Engineer: An aspartate flanked by two isoleucines sits in a loop of the target, the abasic site processing protein. A 63-residue minibinder is modelled against that loop and the helix beside it.

The target sequence is MCGRFNVSDSPALQSLLDELGIDIGPVEPRYNIAPTEAVITLYQQDEQAAMREMRWWLTPRWAKAPSQKYSMFNARAETVASSRAFAQPFKTQRAIVPASSFVEWQRSADQKQPYLIAPQNNLLLFAAIWEHWQGDDQEIFSCAVLTCDAVPSFAHVHHRQPLMLPLEAVGVWLDPARAGEDVQHYLQPSLPAPLCVEAVDTSINNARNKVAPVPVGEKEWLAE

The starting binder is RTFEEKAKKFYKFAVEATEKVIKALLDGKASDEEREHAVRMAILATRKLGRALKEGYEEALAQ

Structure prediction before any mutation:
């Protein structure tokens, strides 16, 4: 389950923000980001790219109240277009959650080993969807990250991965005028760039530990 | 007002990025990759500051 990532500033991230016309200045490092936390979310509003921190746990617009009864921080790419909760925002409210790296756990016997997964340029573009929920006395901006089956080279770490977009997909993905069907080919599992996988200390298993991951094993580079 | 906030934000960004370049150059253990990363960030930060100042000047002239 794709539920942990890190964000740090980088030339790649700042170049993307500059190209989108998003003027937020330096991005503060955030580590071990977990579901329900606010995350940097890039989206399009009024024909312009924008940034907002959104709660990483989507609240559908038809909900009577926010709820954590069902896990709403991931949306499966295989069913997103037909899901009761996700189909509507997938049509016109697609987003990108930038990350520098993510964490997945490899399970064996009675252990789970966290691995840090990162590209060389420290920028991953998670495909996402967002929603603006409005109740009587509050409103919530929230998002869910899309997931897919792991590509074969990643499958030994975990059977699922975040759906990661290549840089050239950004304009089409964010454009509300493009129907979800126009973007459907981006829903296929892929790696946008070679990824480095390395074992890290289990200190990050506790989501409250907001520290940089500490490498404890050898680096392995994966390509698609 | 929007100009002042934007200009001050990117000024701070450029100063912080410059300080990181200086630190990377003085650190005898910094790798070439670490030095290059710092320089690229400083170039981007400086360019964003320059653009913010130019836009504010152009907006003032258009009044």
């Amino acid at each position: 389950m794709c539920g942990r990532f890190n964000v740090s500033d980088s030339p790649a991230l700042q170049s993307l923000l500059d190209e989108l016309g998003i003027d937020i200045g330096p991005v503060e490092p955030r580590y071990n980001i977990a579901p329900t936390e606010a995350v940097i979310t890039l989206y399009q509003q009024d024909e312009q790219a924008a940034m907002r921190e959104m709660r990483w746990w989507l609240t559908p617009r038809w909900a009577k109240a926010p709820s954590q009864k069902y896990s709403m921080f991931n949306a499966r790419a295989e069913t997103v277009a037909s899901s009761r909760a996700f189909a509507q925002p997938f049509k016109t409210q697609r987003a990108i959650v930038p990350a520098s790296s993510f964490v997945e756990w490899q399970r064996s016997a009675d252990q789970k080993q966290p691995y840090l997964i990162a590209p060389q340029n420290n920028l991953l573009l998670f495909a996402a969807i967002w929603e603006h929920w409005q109740g009587d006395d509050q409103e919530i901006f929230s998002c869910a990250v899309l997931t897919c089956d792991a590509v074969p080279s990643f499958a030994h770490v975990h059977h699922r991965q975040p759906l990661m977009l290549p840089l050239e997909a950004v304009g089409v993905w964010l454009d509300p005028a493009r129907a979800g069907e126009d973007v459907q080919h981006y829903l296929q599992p892929s790696l946008p760039a070679p990824l480095c996988v390395e074992a890290v200390d289990t200190s990050i298993n506790n989501a409250r530990n907001k520290v940089a991951p500490v490498p404890v094993g050898e680096k392995e580079w994966l390509a698609e | 007002r929007t100009f002042e906030e934007k200009a001050k934000k990117f000024y701070k960004f450029a100063v912080e990025a410059t300080e990181k370049v200086i630190k990377a150059l003085l650190d005898g253990k910094a790798s070439d990759e670490e030095r290059e990363h710092a320089v690229r960030m400083a170039i981007l930060a400086t360019r964003k500051l320059g653009r913010a100042l130019k836009e504010g000047y152009e907006e003032a002239l258009a009044q």

Analyst: That aspartate is target D23. The binder's first helix lies along its loop, while the second faces the target from D9 to D18. All structures and binding effects here, however plausible, are computed rather than measured. Each candidate is built on the best design so far, the reference, and compared with it.

Engineer: Could R to H at position 47 give the binder a tighter hold?

Analyst: No, the predicted hold stays similar. Neither residue makes a steady target contact from this spot on the second helix, which probably explains the indifference. The start remains the reference.

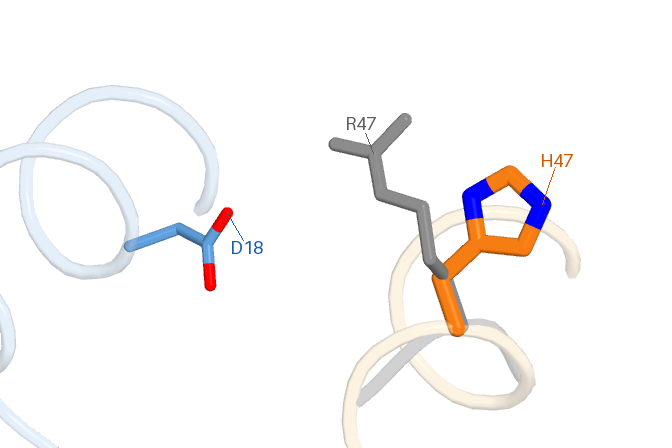
R to H at binder position 47, with the old side chain gray, the new one orange and target D18 blue. The close-ups each come from a single predicted structure, whose polar contacts are dashed; the text counts only contacts that most of the models share.

Engineer: Would dropping R to L at position 40 from the panel mean missing a better binder?

Analyst: Yes, it is predicted to bind better. Both side chains rest against target P11 from the second helix, and with leucine, binder L44 also reaches target S15. A nonpolar side chain plausibly suits the proline ring better than a charged one. L40 joins the reference.

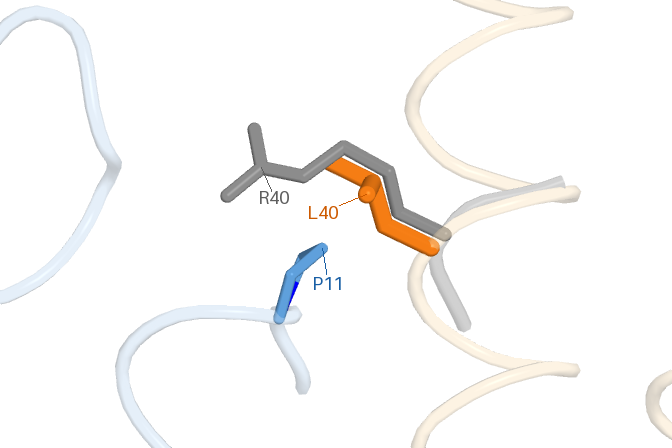
R to L at binder position 40, with target P11.

Engineer: Is M to L at position 41 expected to keep, gain or lose binding?

Analyst: It is likely to lose binding. Binder M41 lies across target D9, S10, P11 and Q14, where a loop enters the helix. The leucine candidate cannot be placed with confidence, so its contacts are unknown. Leucine is also hydrophobic, but may lack methionine's reach and flexibility.

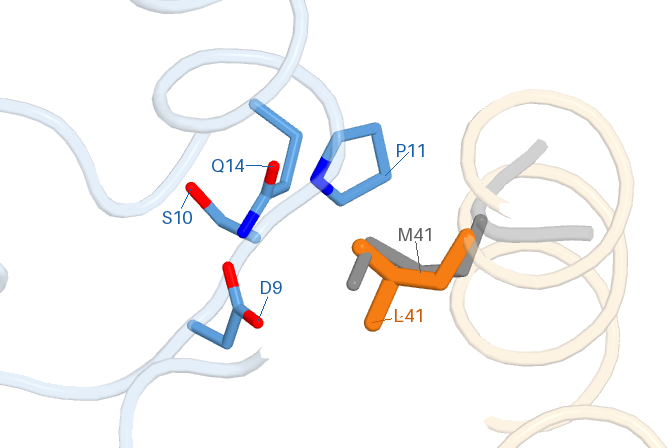
M to L at binder position 41, with target D9, S10, P11 and Q14.

Engineer: How would M to E at position 41 change the interaction?

Analyst: It would weaken it greatly, by prediction, and no reliable bound arrangement emerges. Glutamate would bring a negative charge into methionine's place near target D9, so repulsion and the cost of shedding water are possible causes.

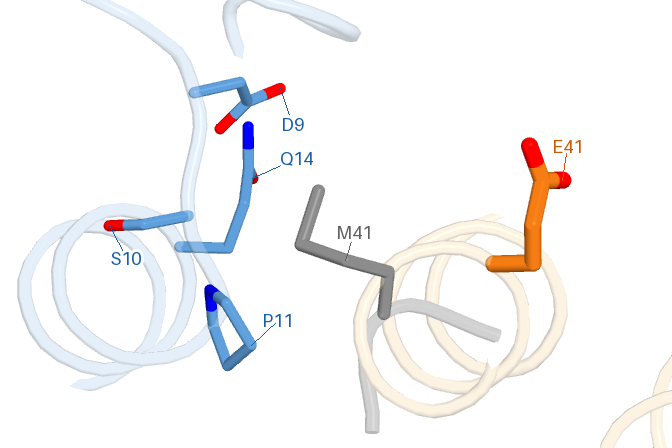
M to E at binder position 41, with target D9, S10, P11 and Q14.

Engineer: Is binding gained or reduced with M to S at position 41?

Analyst: Sharply reduced in the prediction, with the binder's placement again uncertain. Serine is probably too short to cover the patch from target D9 to Q14. Together these swaps suggest a need for a long, flexible, nonpolar side chain, and M41 stays.

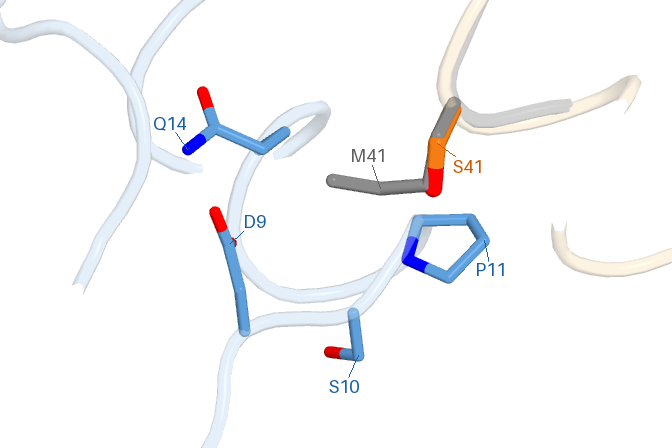
M to S at binder position 41, laid onto the earlier design's pose, with target D9, S10, P11 and Q14.

Engineer: Could F to G at position 10 tighten the hold?

Analyst: No, a looser hold is predicted. Binder F10, on the first helix, leans against target D23, while the glycine candidate has no dependable placement. Glycine removes the ring and tends to destabilize helices, and either could matter. The reference keeps F10.

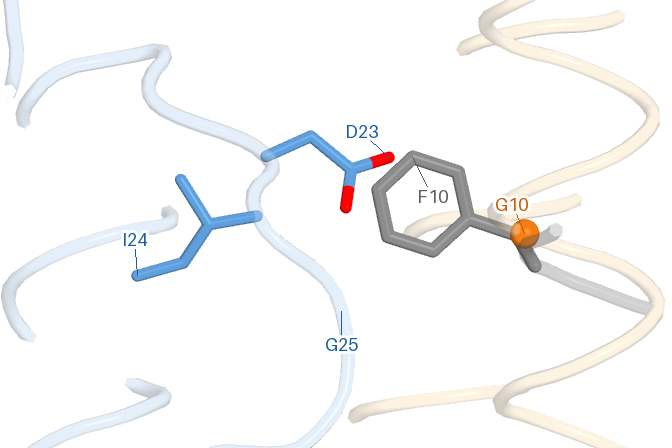
F to G at binder position 10, with target D23, I24 and G25.

Engineer: If I set aside L to H at position 40, do I miss a better binder?

Analyst: No, predicted binding declines, so L40 stays. Leucine sits against target P11, and the histidine model is too uncertain to read. With both arginine and histidine trailing leucine, the proline seems to prefer a nonpolar partner.

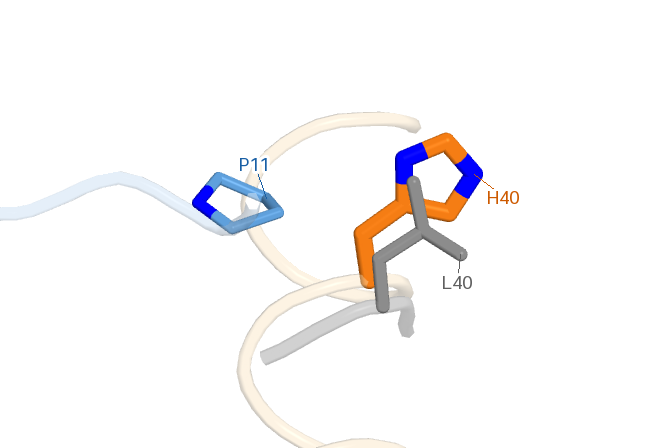
L to H at binder position 40, with target P11.

Engineer: Should I expect K to M at position 9 to keep, gain or lose binding?

Analyst: Expect a large gain. In the reference, binder K9 hydrogen-bonds to the backbone of target D23 and touches G25. Methionine gives up that bond but lies along target D23, I24 and G25. Nonpolar packing from the first helix onto this loop appears to be worth more than the hydrogen bond. The reference now carries M9 and L40.

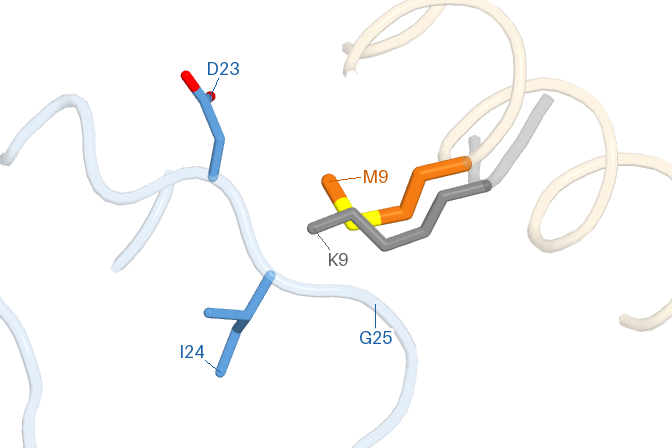
K to M at binder position 9, with target D23, I24 and G25.

Engineer: What would M to R at position 9 do to the interaction?

Analyst: It would weaken the modelled interaction greatly. Arginine touches target D23 and hydrogen-bonds to its backbone, but loses methionine's contacts with I24 and G25. Binder H37 picks up target S10 without rescuing the result. Like lysine, arginine seems to suit this stretch poorly because of its charged tip. M9 stays.

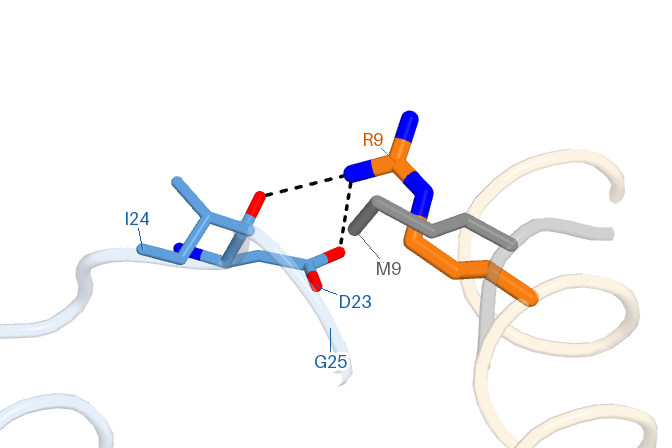
M to R at binder position 9, with target D23, I24 and G25.

Engineer: Is binding gained or reduced with F to Y at position 10?

Analyst: Gained, according to the prediction. Binder F10 contacts target D23 and I24 in the reference, whereas tyrosine contacts D23 and G25 and adds a hydrogen bond to D23. The likely benefit is keeping an aromatic ring while offering the aspartate a hydroxyl. Y10 joins M9 and L40 in the reference.

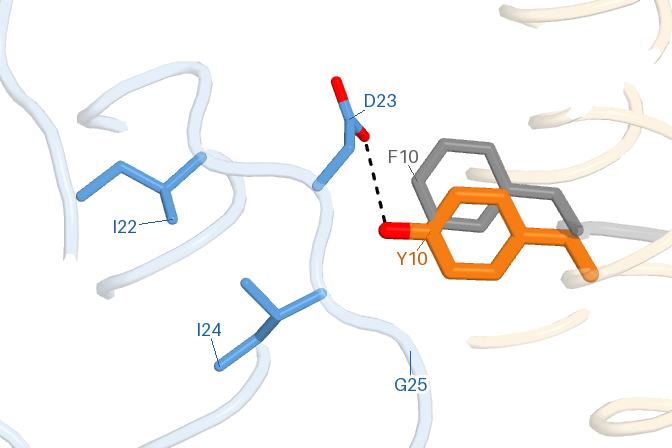
F to Y at binder position 10, with target I22, D23, I24 and G25.

Engineer: Could H to D at position 37 give a tighter hold?

Analyst: No, the computed hold is about the same. Either residue touches target P11 from the second helix, so this contact seems undemanding about side-chain chemistry. The reference retains H37.

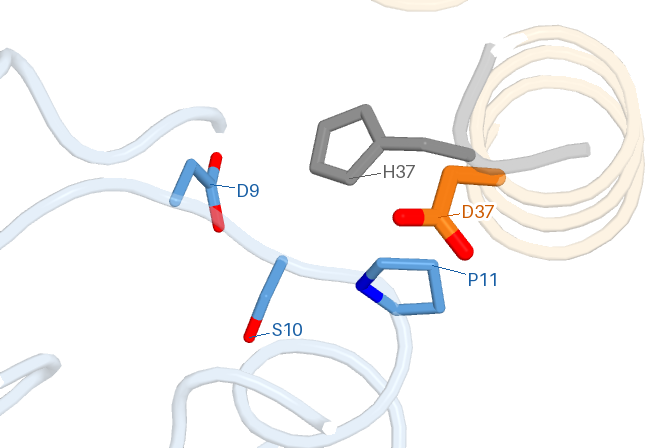
H to D at binder position 37, with target D9, S10 and P11.

Engineer: With Y10 now in place, would skipping M to R at position 9 mean missing a better binder?

Analyst: No, predicted binding falls steeply. Where methionine spans target D23 to G25, arginine now meets only I24 and hydrogen-bonds to its backbone. Binder K6 also loses its packing and salt bridge with target D23, and binder R1 loses its bond to that residue's backbone. Again a backbone hydrogen bond appears a poor trade for methionine's packing, and M9 stays.

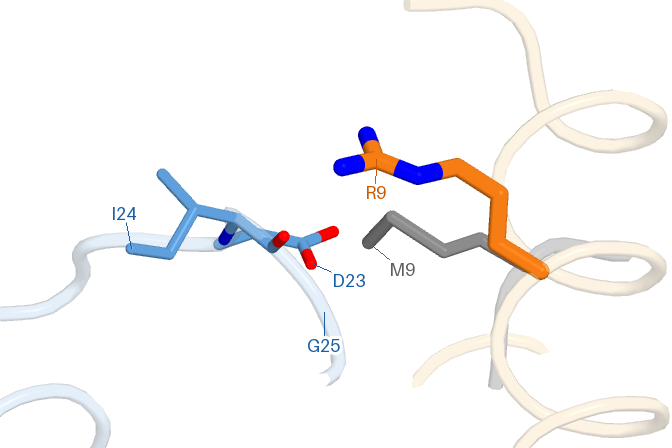
M to R at binder position 9, with target D23, I24 and G25.

Engineer: Is K to D at position 6 likely to keep, gain or lose binding?

Analyst: It is likely to lose a great deal. Binder K6, on the first helix, lies against target D23 and forms a salt bridge with it. Aspartate puts a like charge there instead, and repulsion may displace the loop: binder M9 loses target D23 and I24, and binder F13 loses target G25. A new salt bridge from binder R1 to target D23 does not compensate, so K6 stays.

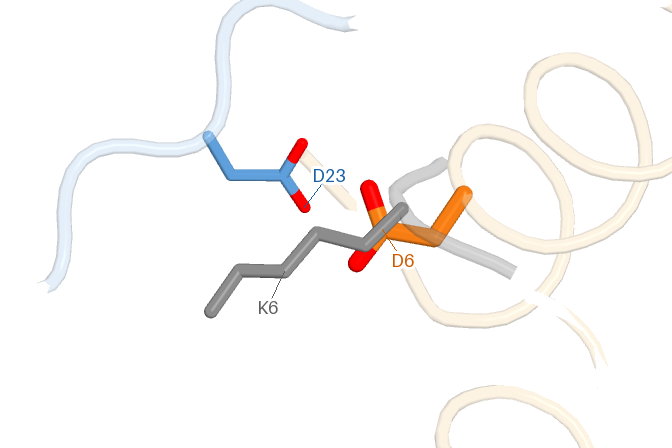
K to D at binder position 6, with target D23.

Engineer: How would L to R at position 44 change the interaction?

Analyst: It is predicted to weaken it severely. Binder L44, on the second helix, nestles against target P11 and S15. The arginine candidate has no trustworthy placement to explain the loss, though a long, charged side chain plausibly fits that surface badly. L44 stays.

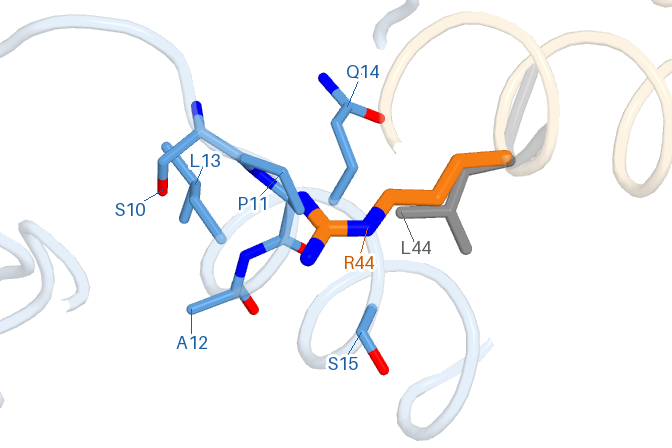
L to R at binder position 44, laid onto the earlier design's pose, with target S10 through S15.

Engineer: Is binding gained or reduced with K to S at position 6?

Analyst: Greatly reduced, by prediction. Serine only grazes target D23, and lysine's salt bridge is gone. Binder M9 again loses target D23 and I24, and binder F13 loses target G25. Binder M9 reaches target P26, and binder R1 and K48 gain salt bridges to target D23 and D18 respectively, but these fall short. Since a neutral residue also fares badly, repulsion alone seems insufficient to explain this position. Lysine probably holds the loop in place, and it stays.

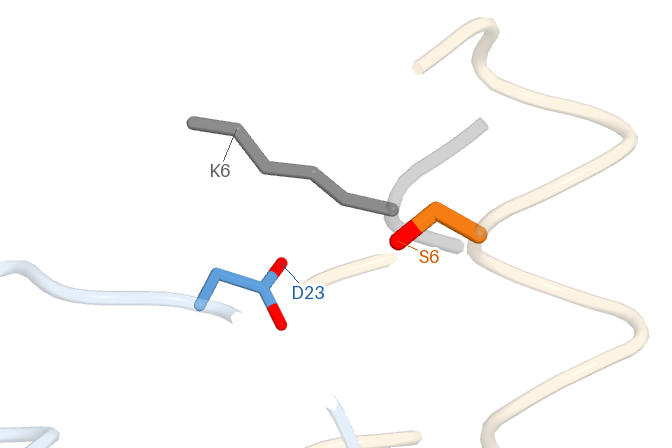
K to S at binder position 6, with target D23.

Engineer: Which design ranks best overall?

Analyst: The one combining R to L at position 40, K to M at position 9 and F to Y at position 10. It is predicted to bind far better than the start, with a confidently modelled interface.

Its sequence is RTFEEKAKMYYKFAVEATEKVIKALLDGKASDEEREHAVLMAILATRKLGRALKEGYEEALAQ

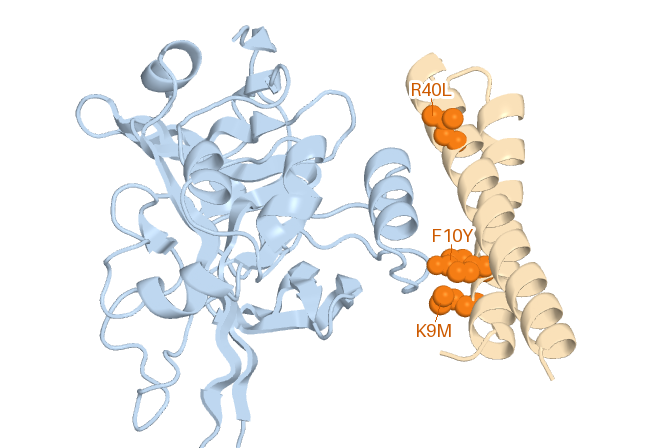
The whole final complex, with the target pale blue, the binder pale orange and side chains that differ from the start as orange spheres.

Engineer: What does this target want from a binder?

Analyst: Around target D23, the predictions favor a lysine at binder position 6 for the salt bridge, a tyrosine at 10 for packing and a hydrogen bond, and a methionine at 9 lying along the loop. Around target P11, they favor nonpolar side chains: leucines at binder positions 40 and 44, and methionine at 41, where even leucine falls short.

Binder F13 also touches target Q14, G25 and P26, binder K48 hydrogen-bonds to target Q14, and binder R51 pairs with target D18, but no swap tests their worth. Binder positions 37 and 47 tolerate the swaps tried. The predictions argue against aspartate or serine at 6, positive charge at 9, glycine at 10, and polar or charged side chains at 40, 41 and 44.